# Shaping a two-helix minibinder against a Ruminococcus transcriptional regulator

One arginine of the target met both helices of the starting binder, with a tyrosine from the first lying against it and a glutamate from the second pairing with its charge. The target was a transcriptional regulator from Ruminococcus, possibly a single domain of it, and the binder was a 69-residue miniprotein. Every structure and binding outcome described here came from computation, not measurement.

Target sequence: MVRLKELNPEPIRQCTIIKQKGRCSPVEVESLEVEWIAVLDRFNKLNARYKVEGLPRPEFMLLHLIAKSPSGAVKISELAAALEVTTPAVSKLLKSLEEKCAVSRVSDITDRRITYITMTKAGRQLYDRALQARRRIGLSVMERIGEQAYKQLFEQMQILYQAFEDALTDQDSDI

Starting binder: DDEDDAMLRLYRASKAAEKAKNELEKALREVEKGGSHSEKARRRARFLRMMIHVAEIAKIVLFFLEPLQ

The predicted pose of the binder on its target:
């Protein structure tokens, strides 16, 4: 989890929110929640479709970890720790990458329970293409929303972070 | 070196936000399961729903910031 202190930028002036009548009813809260859920659902569906070069996000991250490894060979346990998932979850991702001929498993000669994962030549080429394509997509998104909108999003996230930090500090004031 | 890898840090943060959201949803269900209609219980539920929204927004932003690294 990203620590809140790592996201503690300079506080920004509070944005105006729309209030009706000065009273908030349970129905009004439920309506806003429904709208937010709908937006979040659209983003979750987009995330599920987010494949670059046929690589779902977790598979790309697995290749990334192998590419960054100084030795080029990484234990399954190390991959699981880095991705903060279980070793069975990593094994499922590796099966998919093996089907793409992107990785190979190599057993430790002295302890067969230790498996190292390496990237094949085809896997390296796939990773390099995926990395560049992801960067092009990111830059295209930035260009489409514009620098001003990007800065406004960053500012709103700072306000949101401050509100979250304040709520955690006031735990005893919870109603 | 995991701490120098901004892409990995953003990926982990997104996963952590999802986990936090799930824990908040569990807490909300516990408040609502209790069946209390006291003002204290209602304020607790509203707080938890707001925190769930914060966690979801954080997840979305972190997800989209990752490709820019």
């Amino acid at each position: 989890m990203v620590r809140l202190k790592e996201l503690n930028p300079e506080p920004i002036r509070q944005c105006t929110i729309i209030k009706q009548k000065g009273r908030c009813s349970p129905v009004e809260v439920e309506s806003l929640e429904v709208e937010w859920i709908a937006v979040l659902d659209r983003f979750n569906k987009l995330n599920a479709r987010y494949k670059v070069e046929g690589l779902p996000r977790p598979e790309f991250m697995l290749l990334h970890l192998i590419a960054k490894s100084p030795s080029g060979a990484v234990k399954i346990s190390e991959l699981a720790a880095a991705l903060e998932v279980t070793t069975p979850a990593v094994s499922k991702l590796l099966k998919s990458l093996e089907e793409k001929c992107a990785v190979s498993r190599v057993s430790d000669i002295t302890d067969r329970r230790i498996t190292y994962i390496t990237m094949t030549k085809a896997g390296r080429q796939l990773y390099d293409r995926a990395l560049q394509a992801r960067r092009r997509i990111g830059l295209s998104v930035m260009e489409r929303i514009g620098e001003q909108a990007y800065k406004q999003l960053f500012e709103q996230m700072q306000i949101l972070y401050q509100a979250f930090e304040d709520a955690l500090t006031d735990q005893d004031s919870d109603i | 070196d995991d701490e120098d890898d901004a892409m990995l840090r953003l990926y982990r943060a997104s996963k952590a936000a999802e986990k936090a959201k799930n824990e908040l949803e569990k807490a909300l269900r516990e408040v609502e399961k209790g069946g209390s209609h006291s003002e204290k219980a209602r304020r607790r539920a509203r707080f938890l729903r707001m925190m769930i929204h914060v966690a979801e927004i954080a997840k979305i932003v972190l997800f989209f910031l990752e490709p820019l690294q």

That arginine was the target's R57. Binder helix 1 also covered the target's F60, M61, H64 and A82, while helix 2 ran along a largely hydrophobic surface including W36, L40, F43, M157 and F164. In each round, a script made changes to the best design so far, called the parent, and the variant was compared with it.

## Helix 2 beside the target's N44 and N47

Round 1 made the changes E56D and F63I, and predicted binding was stronger. The binder's E56 had only grazed the target's L40, whereas the shorter aspartate hydrogen-bonded to N44. Isoleucine at 63 kept the phenylalanine's contacts with the target's N47 and R57 but gave up Y50. Either change could have supplied the gain, and both passed into the new parent.

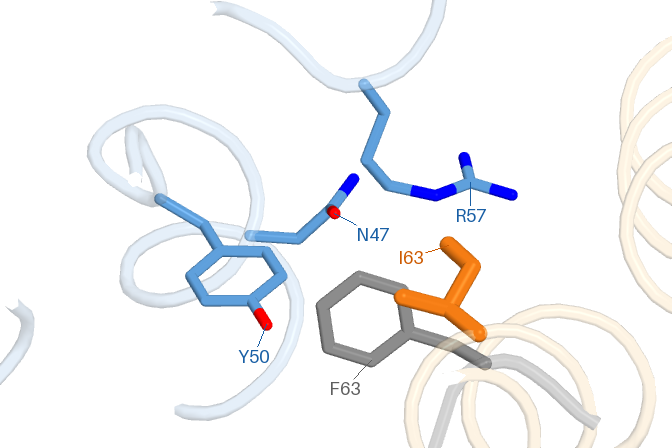
F63I beside the target's N47, Y50 and R57, with the old side chain gray, the new one orange and target residues blue. Dashes in these pictures mark polar contacts in a single prediction; the discussion ignores those that don't recur across predictions.

In round 2, D5R with I60L was expected to hurt. The binder's D5, in the loop before helix 1, had formed a hydrogen bond to the target's H64 and a salt bridge to K68, and I60 had rested on the target's F43 and N44. Arginine might have been repelled by that lysine, but the variant could not be placed reliably, and the parent was kept.

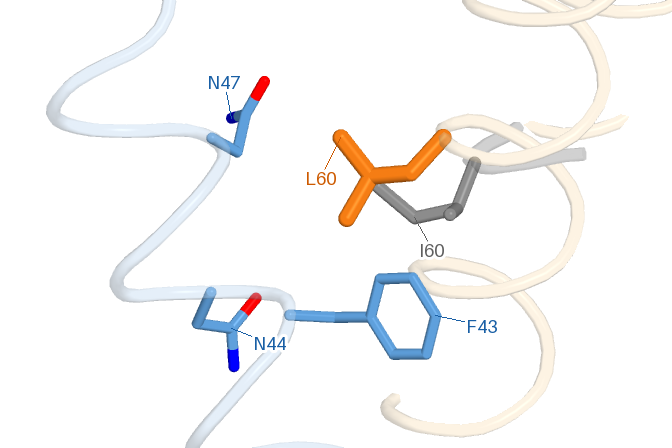
I60L near the target's F43, N44 and N47.

## The aromatic side chains of both helices

Round 3 paired Y11Q with F47Y, and predicted binding was greatly reduced. The binder's Y11 had spread its ring across the target's R57, P58, M61 and L83, while F47 had touched the target's L168 and Q171. No dependable pose emerged. Glutamine probably covered the first patch poorly, although the added hydroxyl at 47 may also have mattered.

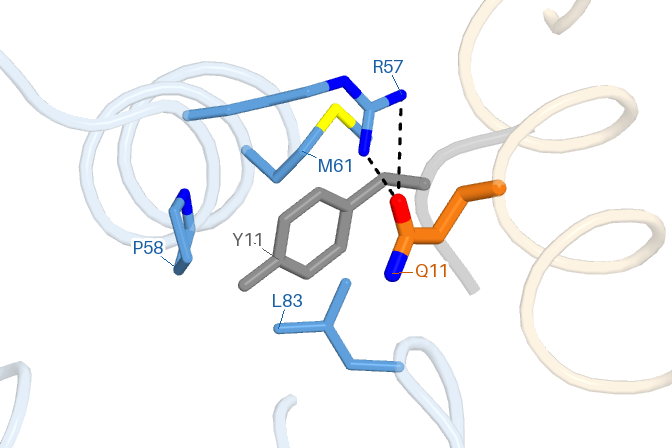
Y11Q among the target's R57, P58, M61 and L83.

The round 4 changes, D5Q, K19A, F47Y and F64L, were predicted to be very damaging. They removed the charge at binder position 5, the side chain through which K19 had hydrogen-bonded to the backbone of the target's E84, and the ring that F64 had set against the target's F43 and L46. With the pose uncertain, no single change could be blamed.

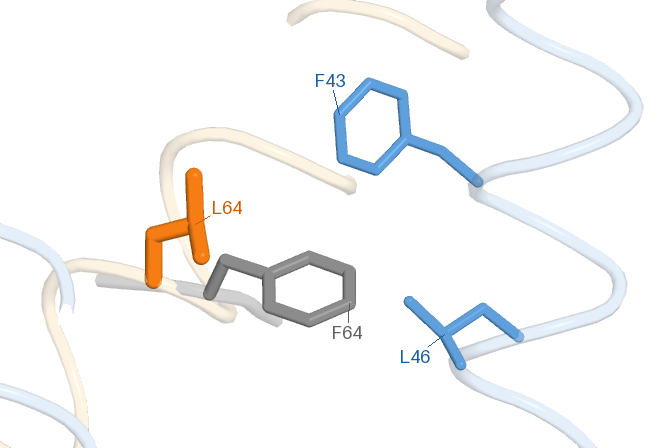
F64L next to the target's F43 and L46.

Round 5 tested Y11F and M51K, for which predicted binding was weaker. Phenylalanine reached the same target residues as the tyrosine had. The binder's M51 had lain against the target's F164 and L168, but lysine kept only L168. The binder also shifted, losing hydrogen bonds from its S14 to the target's R57 and from its K59 to N44. A charge at 51 plausibly suited this nonpolar patch poorly.

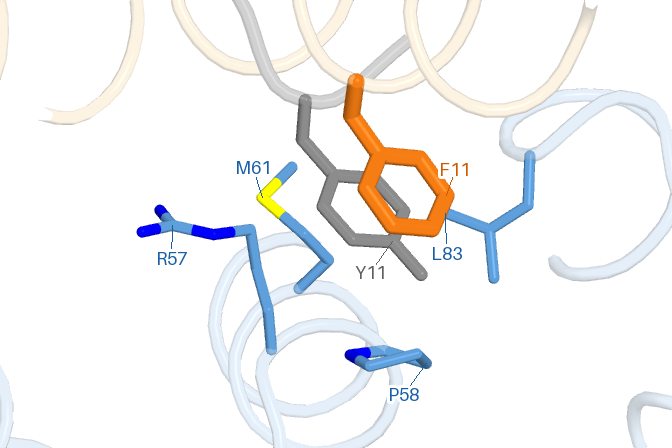
Y11F against the target's R57, P58, M61 and L83.

F64H and L68K, in round 6, were expected to hurt severely. The binder's F64 had contacted the target's F43 and L46, and its L68 had contacted G138 and Y150. Both replacements brought polar groups to mostly nonpolar surroundings, a likely cost, though the model offered no trustworthy arrangement to inspect. The round 1 design remained the parent.

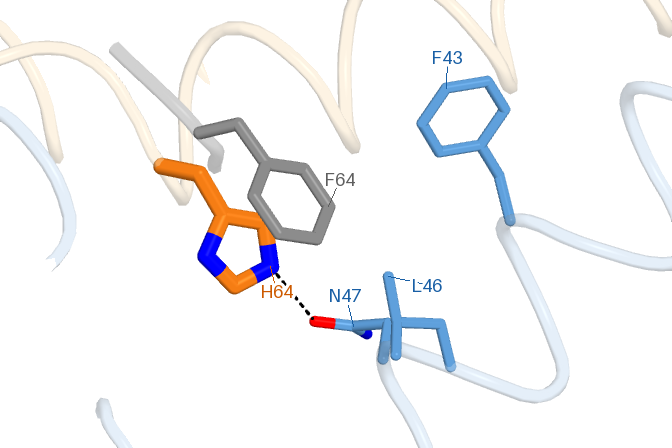
F64H near the target's F43, L46 and N47.

## Around the target's R57 and E84

Round 7 combined D5L, R12Y, L65M and E66D, and predicted binding was much weaker. In the parent, the binder's R12 had paired with the target's E84 and hydrogen-bonded to the backbone of A82, and E66 had bridged the target's R57 and R134. The changes neutralized positions 5 and 12, shortened the acid at 66 and altered a side chain touching the target's Y150. The binder's placement became too uncertain to separate these effects.

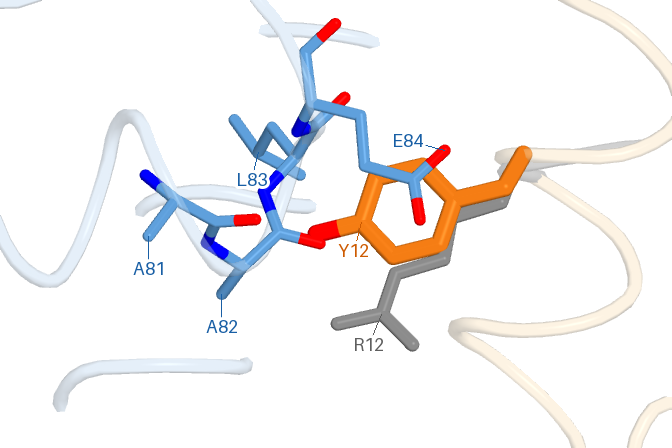
R12Y, with the variant laid onto the parent's pose, beside the target's A81, A82, L83 and E84.

Round 8 made Y11F alone, which was predicted to be tolerated. The ring still covered the target's R57, P58, M61 and L83, so the hydroxyl appeared dispensable. The hydrogen bond from the binder's D56 to the target's N44 disappeared without evident cost. This result pointed to M51K as the likelier source of the loss in round 5. With nothing gained, the parent kept its tyrosine.

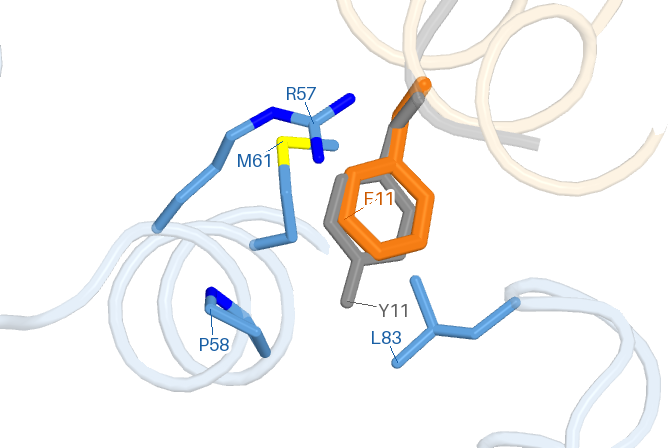
Y11F with the target's R57, P58, M61 and L83.

For L8Q, I63L, L65Y and E66M in round 9, predicted binding was sharply reduced. The binder's L8 had nestled against the target's M61 and L65, a nonpolar spot where glutamine seemed ill suited, and methionine at 66 could not replace the salt bridges to the target's R57 and R134. These explanations remained tentative, since positions 63 and 65 also changed and no convincing pose was found.

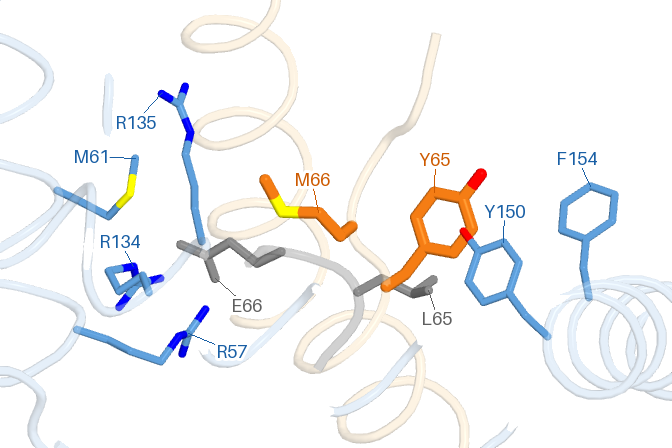
E66M and L65Y, with the variant laid onto the parent's pose, near the target's R57, R134 and Y150.

Round 10 introduced D5L, S14E, F47M and I60T, a set predicted to be highly damaging. The binder's S14 had hydrogen-bonded to the target's R57. Glutamate might seem a natural partner for that arginine, but it came with a lost charge at 5, a lost ring at 47 and a smaller, more polar residue at 60. The pose was unreliable, leaving its own effect unknown.

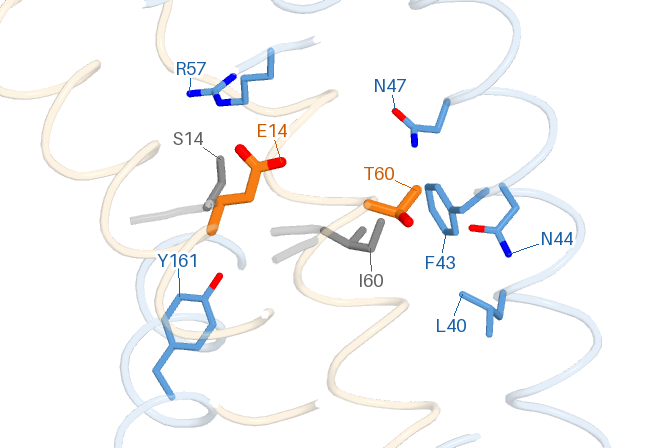
I60T and S14E near the target's L40, F43, N44, N47 and R57.

With I60H and I63Q in round 11, predicted binding was reduced. Histidine stayed against the target's F43, reached N47 and hydrogen-bonded to N44, while the binder's D56 lost its own bond to N44. Glutamine at 63 kept the target's R57 but let go of N47. The new hydrogen bond apparently did not repay the loss of two branched hydrophobic side chains, and the parent stood.

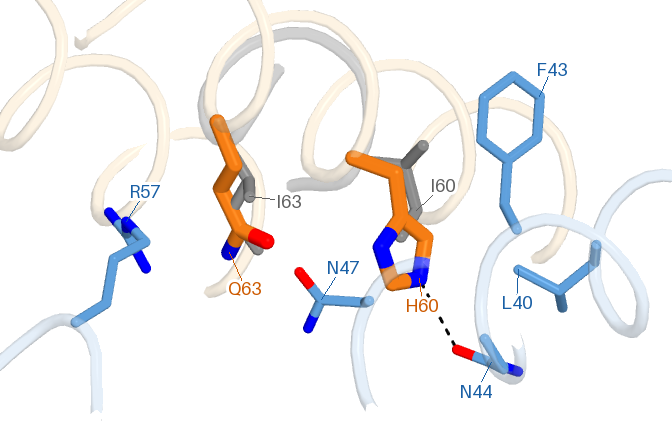
I60H and I63Q beside the target's F43, N44, N47 and R57.

## The C-terminal end of helix 2 and the acid at position 5

Round 12 made the single change P67L, and predicted binding was much stronger. The proline had only skimmed the target's Y50, R134, R135 and G138. Leucine settled against R134, and the binder's F64 gained contacts with the target's V141 and M142. Proline cannot donate a backbone hydrogen bond, so replacing it may have steadied the end of the helix as well as adding nonpolar surface. The variant became the parent, although its D5 no longer paired with the target's K68.

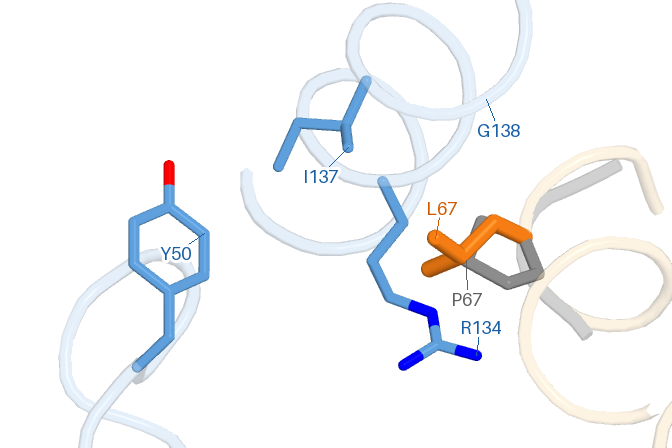
P67L among the target's Y50, R134, I137 and G138.

In round 13, D5R and L67E were expected to hurt badly. Arginine at 5 lost the hold on the target's H64. Glutamate at 67 touched the target's R134 and hydrogen-bonded to Y50, but the binder moved and its F64 left the target's M142. An acid near an arginine was thus no guarantee of benefit, though either change could have driven the loss.

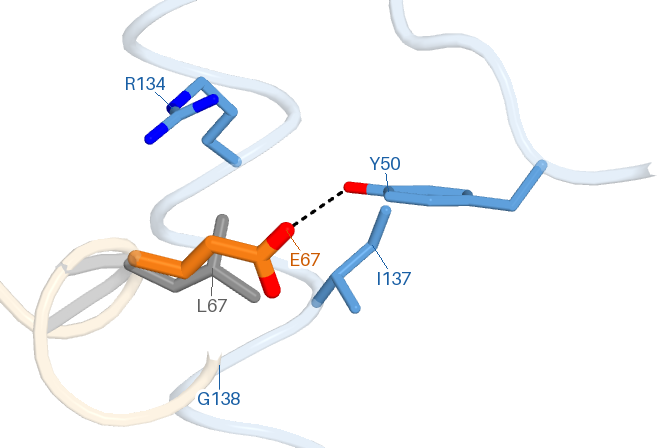
L67E beside the target's Y50, R134, I137 and G138.

Round 14 brought D5Y, R12E, D56A and I60F, and predicted binding was far weaker. Tyrosine at 5 found no lasting partner. Glutamate at 12 lost the bond to the backbone of the target's A82 and set a negative charge beside E84, a probable repulsion. Alanine at 56 still touched the target's L40, while phenylalanine at 60 kept F43 and traded L40 for N47. The charge reversal was a plausible culprit, but was not isolated.

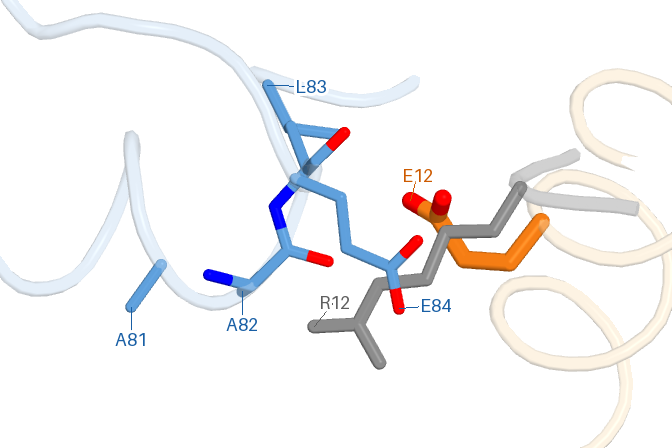
R12E next to the target's A81, A82, L83 and E84.

The round 15 set, D5G, R46K, L67Y and L68K, was predicted to be damaging. Glycine gave up the target's H64, and position 46 made no stable contact before or after. Tyrosine at 67 reached the target's V52 and I137 as well as R134, but lysine at 68 scarcely met the target, where leucine had covered G138 and L139. The losses at 5 and 68 may have outweighed the tyrosine's wider reach.

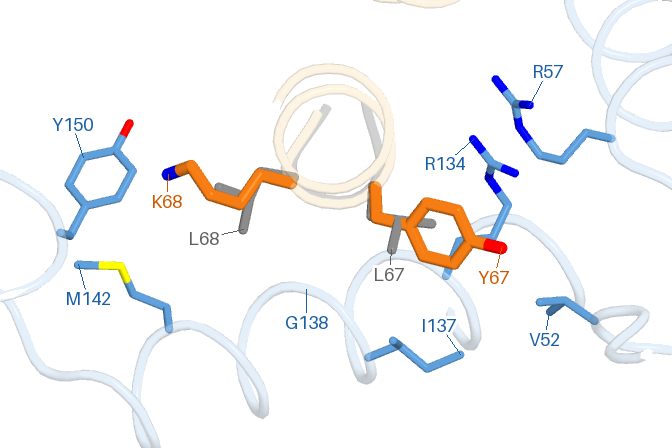
L67Y and L68K near the target's V52, R134, I137, G138 and Y150.

R46Y and E66D followed in round 16, and predicted binding was weaker. Tyrosine at 46 merely brushed the target's V29, and aspartate at 66 kept the salt bridges to R57 and R134. The contacts did not explain the decline. The round 12 design stayed the parent.

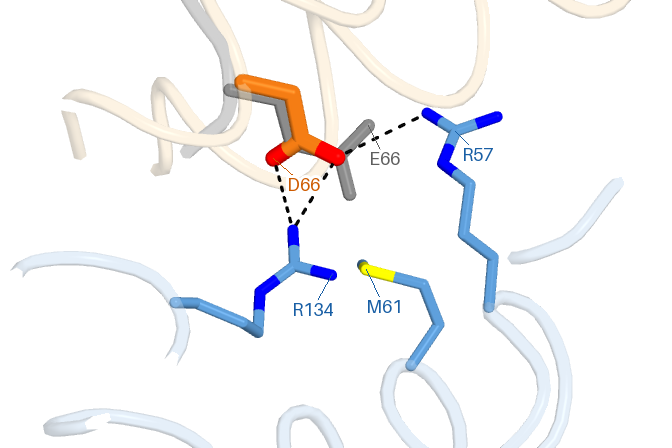
E66D with the target's R57, M61 and R134.

## Near the target's A82 and W36

Round 17 tried L8M and R12Q, and predicted binding was essentially unchanged. Methionine kept the target's M61 and L65, though not A82. Glutamine lost the salt bridge to the target's E84 but preserved the hydrogen bond to the backbone of A82, suggesting that a positive charge at 12 was not essential. Neither change was carried forward.

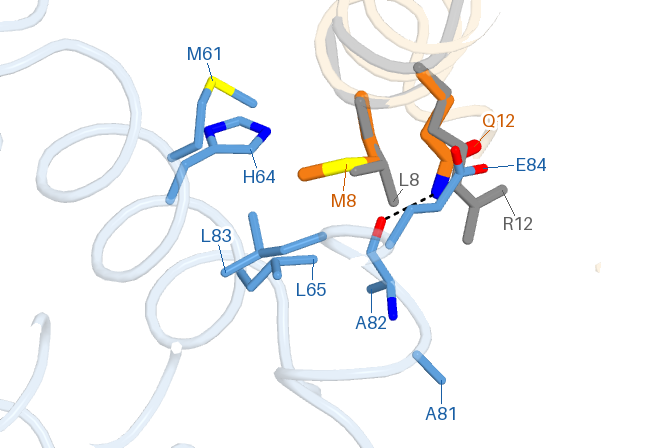
L8M and R12Q beside the target's M61, L65, A82 and E84.

In round 18, D2F, H53I, A58M and L65Q were together predicted to be advantageous. The binder's D2 had hardly reached the target's A82, whereas phenylalanine lay against the target's L65, V74 and A82. Isoleucine at 53 added the target's W36 to existing contacts with I37 and L40, and methionine at 58 reached M157, where alanine had made no steady contact. Glutamine at 65 turned a glancing contact with the target's Y150 into a hydrogen bond. Each suited its surroundings, but none could be credited alone. All four were kept.

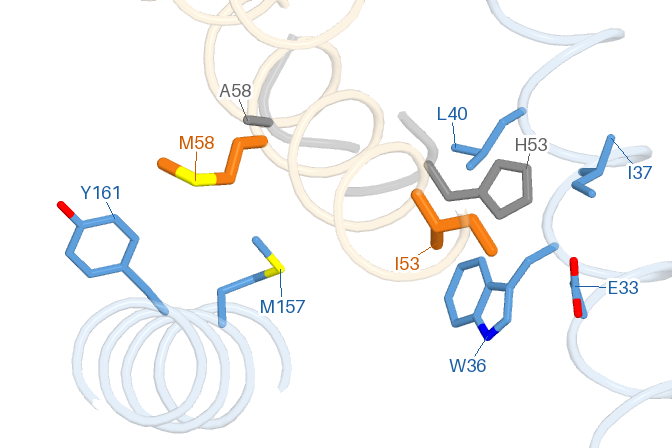
H53I and A58M near the target's W36, I37, L40 and M157.

## The whole interface

The round 18 design was the best overall, carrying D2F, H53I, E56D, A58M, F63I, L65Q and P67L. Its interface was modelled with confidence, and its predicted binding was much stronger than that of the starting binder.

Final binder: DFEDDAMLRLYRASKAAEKAKNELEKALREVEKGGSHSEKARRRARFLRMMIIVADIMKIVLIFQELLQ

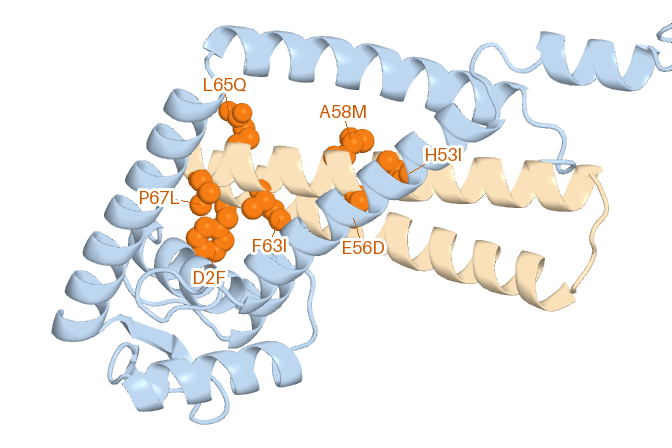
The final complex, with the target pale blue, the binder pale orange and side chains that differ from the start shown as orange spheres.

The predictions favored a long hydrophobic face on binder helix 2: F47 and M51 at the target's F164, I53, I57 and M58 around W36 and M157, I60 on F43, and F64 and L68 around G138 and M142. The clearest single lesson was leucine in place of proline at 67. On helix 1, they favored a nonpolar side chain at 8, an aromatic ring at 11 and a hydrogen-bond donor at 12 for the backbone of the target's A82. The best design added a phenylalanine at loop position 2.

Its polar contacts included the binder's D5 with the target's H64, D56 and K59 with N44, Q65 with Y150, and E66 with both R57 and R134. Every variant that replaced D5, I60, F64 or E66 had weaker predicted binding, although always in company with other changes. With the same caution, the predictions argued against lysine at 51 or 68, against polar residues at 60 or 64, and against an acid at 67 or at 12, where it faced the target's E84.